# Reading the interface between a minibinder and a phage tail assembly protein

A glutamine sits among leucines and isoleucines on one helix of the target, a polar side chain in mostly nonpolar company. The target is a phage tail assembly protein from an archaeon, possibly a single domain of it, and its partner is a 91-residue minibinder.

Target sequence: MEGKKKISLSEITEYELDGRVVKVHPISLEGVIDVSSMLKELETETDMKKQVDIMADAVLLVLQDYNTITKAEIKKFPLKAALIIIQTACGQMNSIGNDSTVIA

Starting binder: SVNWKAIRELIEFIANPRLRQGLIDAFARLMPGASERGIYDVFLEILLALADGEPIFHLRAEDENGNPVPPIEMTLAELQRLMARVEREHQ

The two are predicted to dock like this:
Amino acid sequence: MEGKKKISLSEITEYELDGRVVKVHPISLEGVIDVSSMLKELETETDMKKQVDIMADAVLLVLQDYNTITKAEIKKFPLKAALIIIQTACGQMNSIGNDSTVIA
Amino acid sequence: SVNWKAIRELIEFIANPRLRQGLIDAFARLMPGASERGIYDVFLEILLALADGEPIFHLRAEDENGNPVPPIEMTLAELQRLMARVEREHQ
């Protein structure tokens, strides 16, 4: 355990997405449960409009306390950007350096 | 198509710090020399591949100096067996 995970004391990862800065904090265990429930809904959802709506709700839950952003704006994110945000909040350690990270 | 079930399962797995560490350790054995950051990049590559519905993952990682380590190929089934083993060992 030797503190490898403790080194990620940076709680915020910033991404640049379409010219805006998106701040991603680790979410609570309760937040992870809520995101997981939303991802489970996607497993059986076949309506693309509903899939976008569910994914946007998950991303909003991750971003809403730390960003000024709307669900409508989140619906414009590429799916890959949404997954990066969710992974970062749920368990991806923030960058080991404080170098800027740009979502390509 | 997007493999939502596998995405959810991986997100849930890495959200648990103990399971995440177990999976990091497992990938460190499969990709000797890979840095911890390199292994986090592997998790992201898997998620992105699942978003594209790809059945085989072509996993690349770097060491602490930014040099590539030998890549590996892994199927979803192999990943799932690895995760199940880590979960069993963690329980």

That glutamine is target Q87, and binder helices 1 and 3 both reach it. Helix 1 also runs past target S36, L39 and E43. Structures and outcomes alike come from computer predictions, with nothing measured. Each trial mutates the parent, meaning the best design so far, and mutated positions always belong to the binder.

## Around target Q87 and E43

If I introduce L to E at position 47, does predicted binding go down? Yes, it drops sharply. Binder L47, in helix 3, rests against target Q87, whereas the E47 variant cannot be placed reliably on the target. A charge may be costly in this sheltered spot, though there are no new contacts to confirm that.

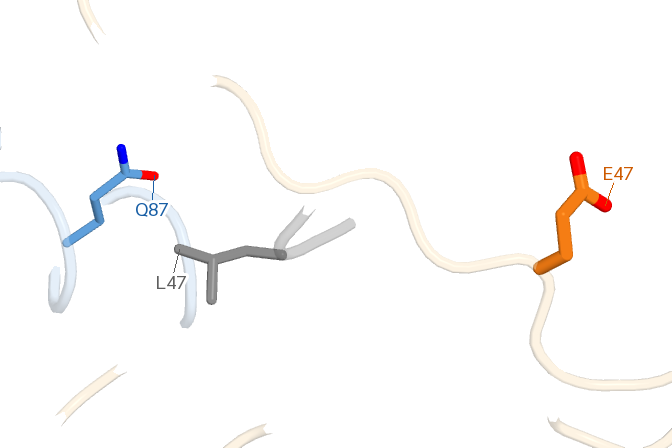
L to E at position 47 is laid onto the parent's pose beside target Q87, with the old side chain gray, the new one orange and the target blue. Dashes in these pictures mark polar contacts in a single prediction; the discussion ignores those that don't recur across predictions.

If K to R at position 5 were the only difference from the parent, would binding remain the same? No, it is predicted to increase. Both side chains reach from helix 1 to target E43. Binder I7 loses touch with target L83, and binder D52 gives up its salt bridge to target K80, so the contacts do not explain the gain. R5 is carried forward.

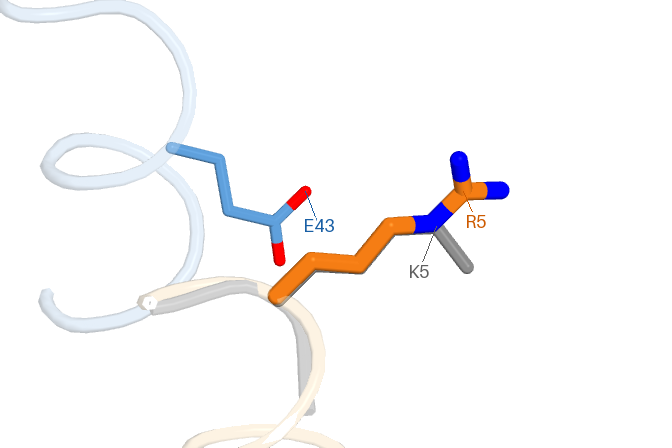
K to R at position 5 is shown beside target E43.

How does R to E at position 5 change affinity for the target? It probably lowers it, according to the prediction. Binder E5 touches target E43 as R5 does, but now brings negative charges together. Repulsion is the likely cost, and R5 stays.

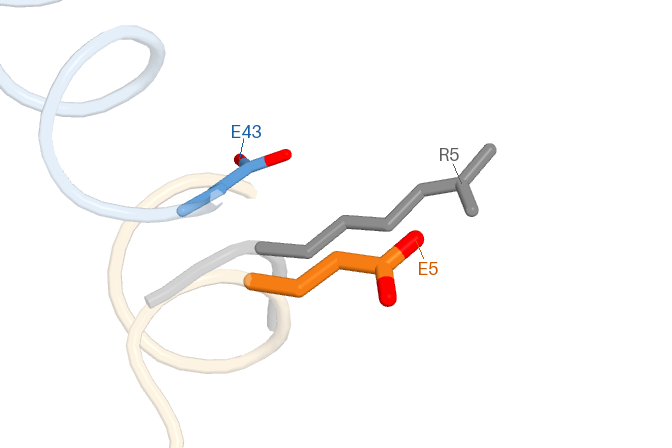
R to E at position 5 is shown with target E43.

Would you expect L to F at position 47 to destabilise the complex? Yes, the modelled complex is much less stable. The ring meets target Q87 as leucine does, but binder I11 loses its own contact with that glutamine. A rigid aromatic group may fit poorly where the binder helices converge.

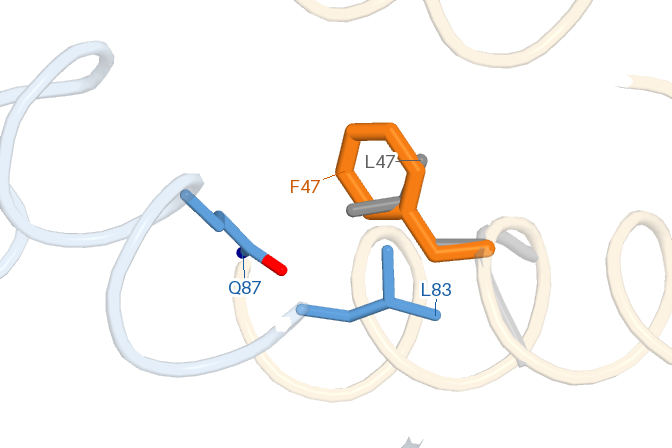
L to F at position 47 appears with target L83 and Q87.

Are R to L at position 8 and I to K at position 14 a gain-of-affinity pair? No, they greatly reduce predicted affinity. In the parent's helix 1, R8 lies along target L39 and K40 and forms a salt bridge with E43, while I14 touches target G91. The variant has no dependable placement. Removing the bridge or adding the lysine could be responsible, and this trial cannot separate them.

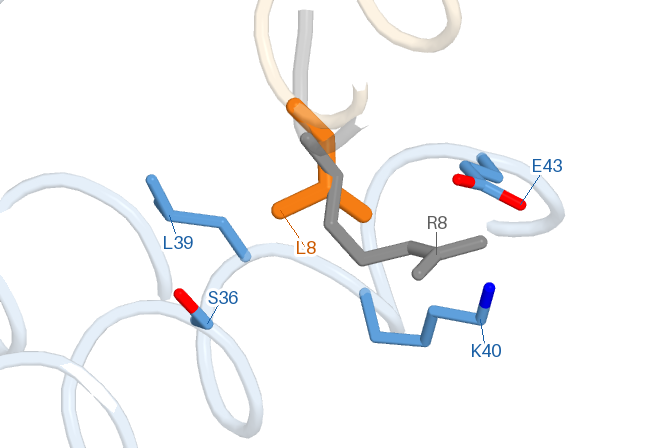
R to L at position 8 is shown among target S36, L39, K40 and E43.

How would L to W at position 47 change the binder's engagement with the target? It greatly weakens computed engagement. Tryptophan keeps the contact with target Q87 and adds L83, while binder I7 regains target L83 and binder D52 regains target K80. However, binder I11 leaves target Q87, and binder Y40 loses its backbone hydrogen bond to it. The bulk seems to disturb more than the added contacts repay.

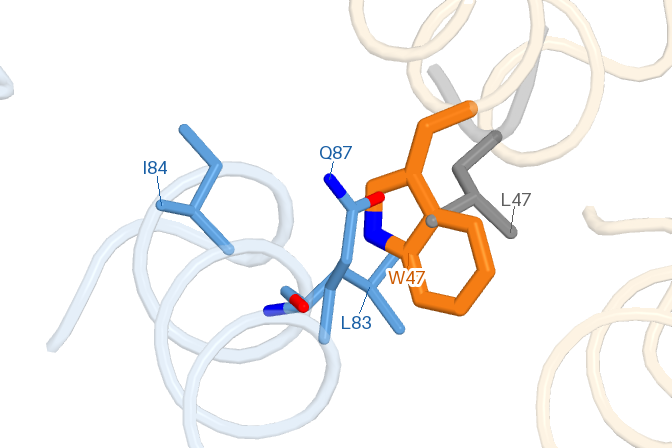
L to W at position 47 appears with target L83, I84 and Q87.

## The target loop and the patch at V32 and C90

If I introduce R to Q at position 37, does binding go down? Yes, it is predicted to drop. Binder R37, in helix 3, donates a hydrogen bond to target T101, while Q37 only grazes target N94. The shorter, neutral side chain probably lacks the reach, and R37 stays.

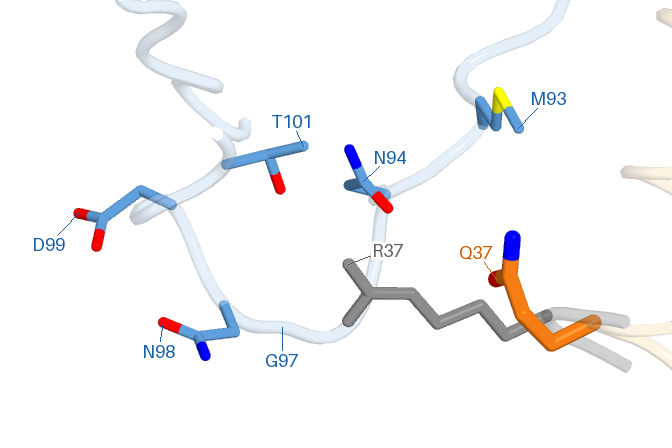
R to Q at position 37 is shown with the target stretch that includes M93, N94, D99 and T101.

If A to F at position 15 were the only difference from the parent, would binding remain the same? No, modelled binding would decrease steeply. Binder A15, in helix 1, nestles against target V32 and C90. Phenylalanine keeps both and reaches target L29, but binder I11 comes away from target Q87 and C90. Despite contacts gained elsewhere, the ring may act as a wedge.

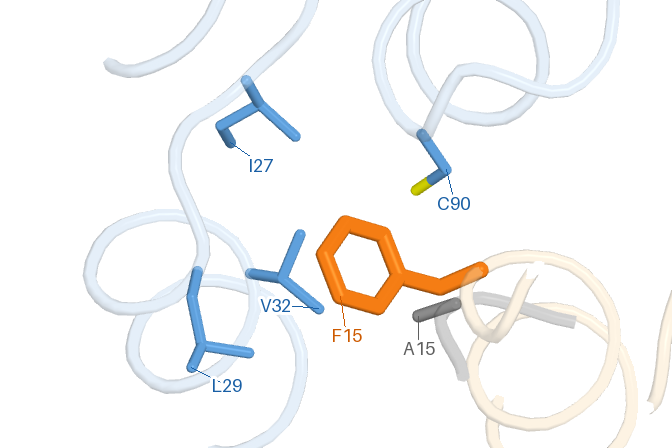
A to F at position 15 appears among target I27, L29, V32 and C90.

How does A to T at position 15 change affinity? It is expected to lower it, though less than phenylalanine does. Threonine retains alanine's contact with target V32 but loses C90. Its branched, polar side chain probably suits this nonpolar patch less well than a methyl group.

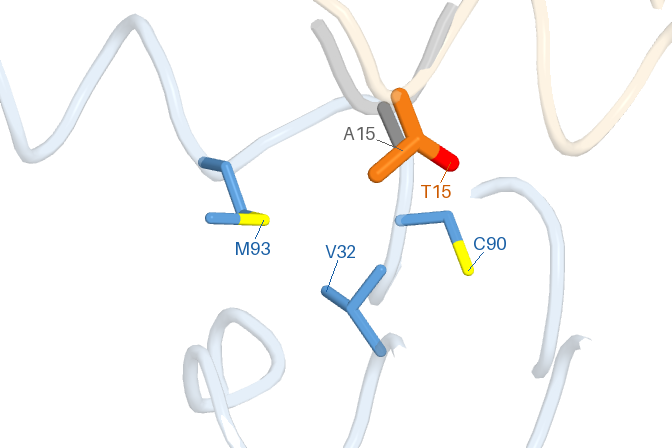
A to T at position 15 is shown with target V32, C90 and M93.

## Along the target helix from K80 to G91

Would you expect L to D at position 47 to destabilise the complex? Yes, the predicted loss is large. Where leucine leans on target Q87, aspartate merely brushes target K80. The binder shifts, losing the backbone hydrogen bond from its Y40 to target Q87 and the contact of its L44 with target I84. As with glutamate, an acid appears unable to replace leucine's nonpolar surface.

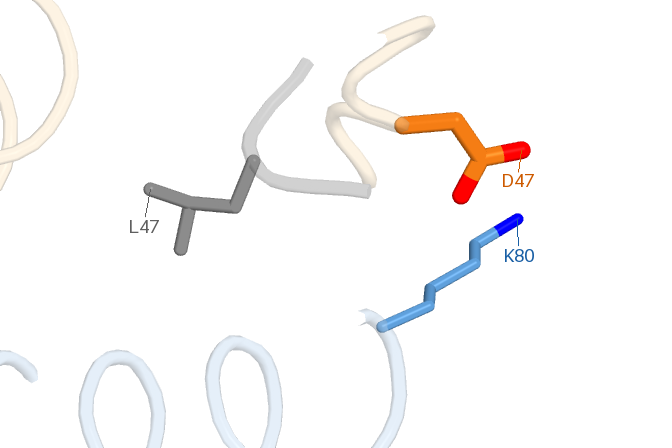
L to D at position 47 is shown near target K80, with the parent laid onto the new pose.

Is I to T at position 14 a gain-of-affinity mutation? Yes, predicted affinity improves. Isoleucine touches target G91, whereas threonine hydrogen-bonds to target Q87, whose amide is a natural partner for a hydroxyl. That bond may help, but the surroundings also rearrange: binder I7 and L47 gain target L83, while binder I11 and Y40 let go of target Q87. T14 joins R5 in the parent.

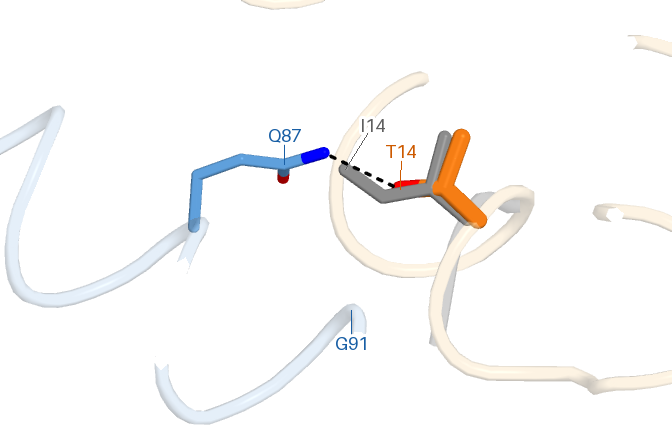
I to T at position 14 appears with target Q87 and G91.

## The contact face of binder helix 1

How would R to H at position 5, with E to Y at position 12, change engagement? The pair weakens it in the prediction. Binder R5 forms a salt bridge with target E43 in this parent, and the mostly neutral histidine offers a hydrogen bond instead. Binder Y12 still touches target S36 but lacks the hydrogen bond that E12 makes. Either change could contribute, and neither is kept.

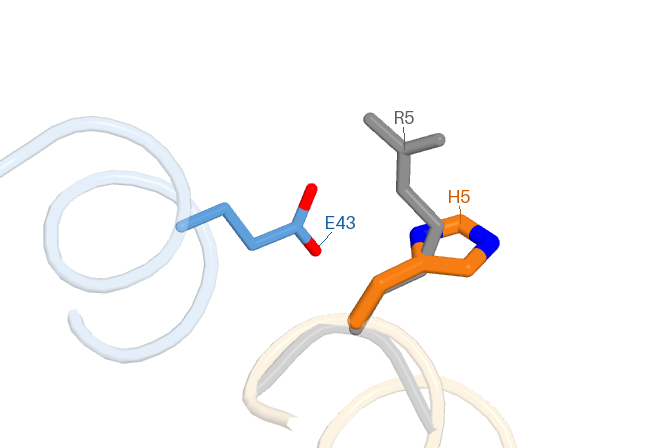
R to H at position 5 is shown beside target E43.

If I introduce A to W at position 15, does binding go down? Yes, computed binding falls a long way. Alanine now touches only target C90, while tryptophan spreads over target L29, V32 and C90. Taken with phenylalanine and threonine, this suggests that a small side chain lets helix 1 sit best.

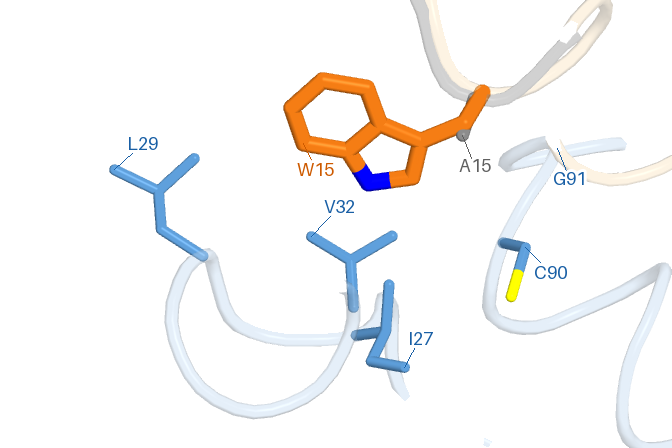
A to W at position 15 appears among target I27, L29, V32, C90 and G91.

## Across the binder's helices

If R to N at position 20 and L to Y at position 47 were the only differences from the parent, would binding remain the same? No, it is predicted to decrease greatly. Binder R20, in helix 2, hydrogen-bonds to the backbone of target G91, while N20 scarcely reaches target Q92. Binder Y47 keeps target Q87 but loses L83. The binder moves, and its T14 loses the bond to target Q87. The other aromatics at position 47 make tyrosine a suspect, but neither mutation is isolated.

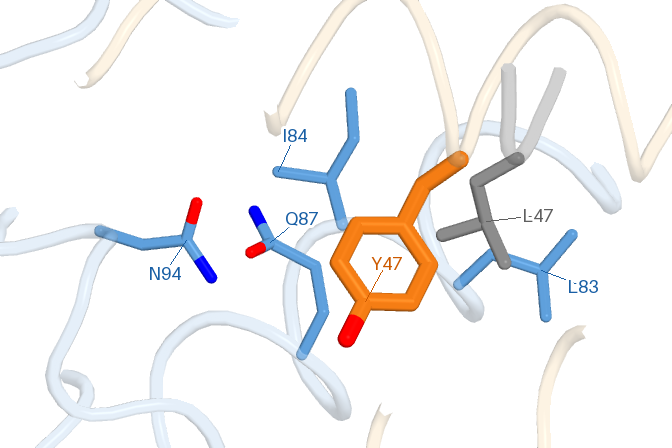
L to Y at position 47 is shown with target L83, I84, Q87 and N94.

How do L to Q at position 44 and E to Q at position 45 change affinity? They probably raise it, going by the prediction. In helix 3, binder L44 touches target Q87 and M93, whereas Q44 lies against target I84. Position 45 has no lasting target contact in either form. Binder F43 gains a backbone hydrogen bond to target Q87 as binder T14 loses its bond there. Helix 3 may be better seated, but the credit belongs to the pair, and both are carried forward.

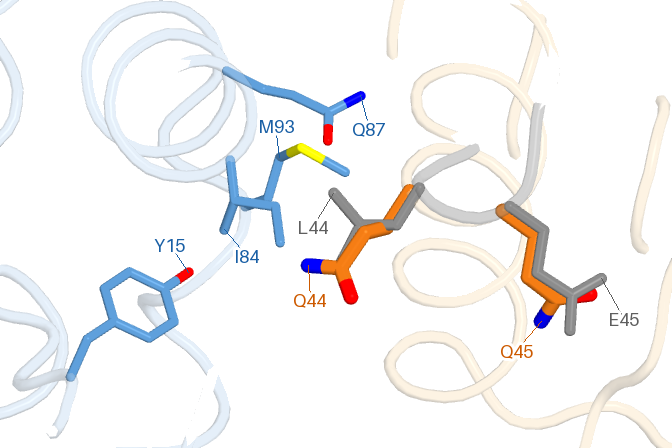
L to Q at position 44 and E to Q at position 45 appear with target Y15, I84, Q87 and M93.

Would you expect E to I at position 12 to destabilise the complex? No, predicted stability stays about the same. Isoleucine keeps this helix 1 position against target S36 but cannot make glutamate's hydrogen bond. Binder R8 leaves target E43 and bonds to the side chain and backbone of target S36, which may compensate. The parent keeps E12.

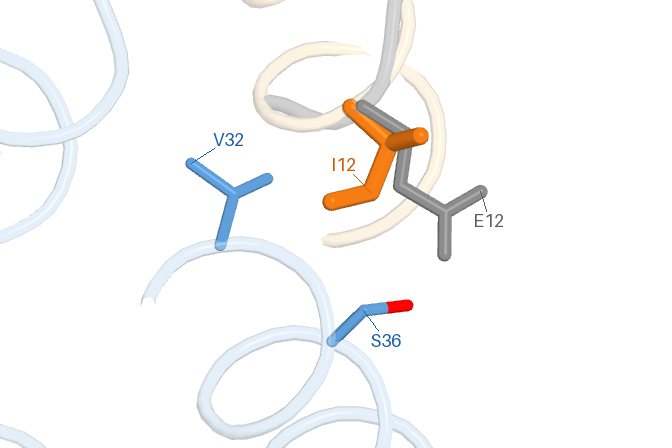
E to I at position 12 is shown with target V32 and S36.

## The whole interface

The best design in the series carries R5, T14, Q44 and Q45. Its interface is modelled with confidence, and it is predicted to bind far better than the start.

Final binder: SVNWRAIRELIEFTANPRLRQGLIDAFARLMPGASERGIYDVFQQILLALADGEPIFHLRAEDENGNPVPPIEMTLAELQRLMARVEREHQ

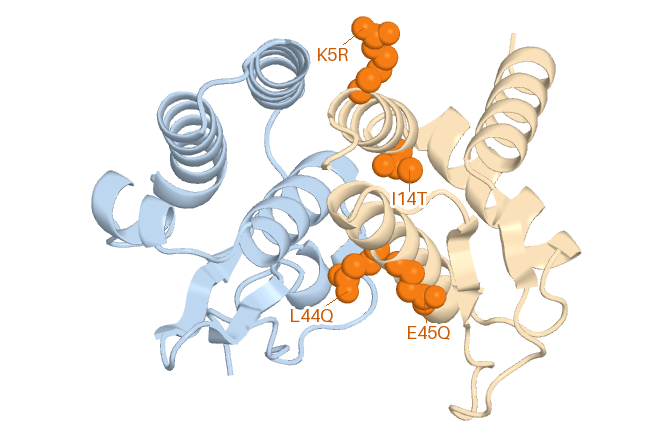
The final complex has the target in pale blue and the binder in pale orange, with side chains that differ from the start as orange spheres.

What does this target want from a binder? The predictions favor nonpolar contacts bordered by complementary charges. Binder W4 covers target L42 and M55, binder I7 and I11 meet target L83, L39 and C90, and binder Y40 and L48 meet target M93 and I84. Binder R8 and D52 form salt bridges with target E43 and K80, and binder R20 bonds to the backbone of target G91. None of these is varied alone, so their roles are read mainly from the structure.

Among the tested binder positions, the predictions favor arginine at 5 facing target E43, a small alanine at 15 against target C90, and an aliphatic leucine at 47 against target L83 and Q87. They also prefer threonine at 14 and arginine at 37, although neither holds a steady contact in the final complex, and glutamines together at 44 and 45. Position 12 accepts glutamate or isoleucine. They argue against an acid at 5, larger side chains at 15, and acids or aromatic rings at 47, even when a bigger residue touches more of the target.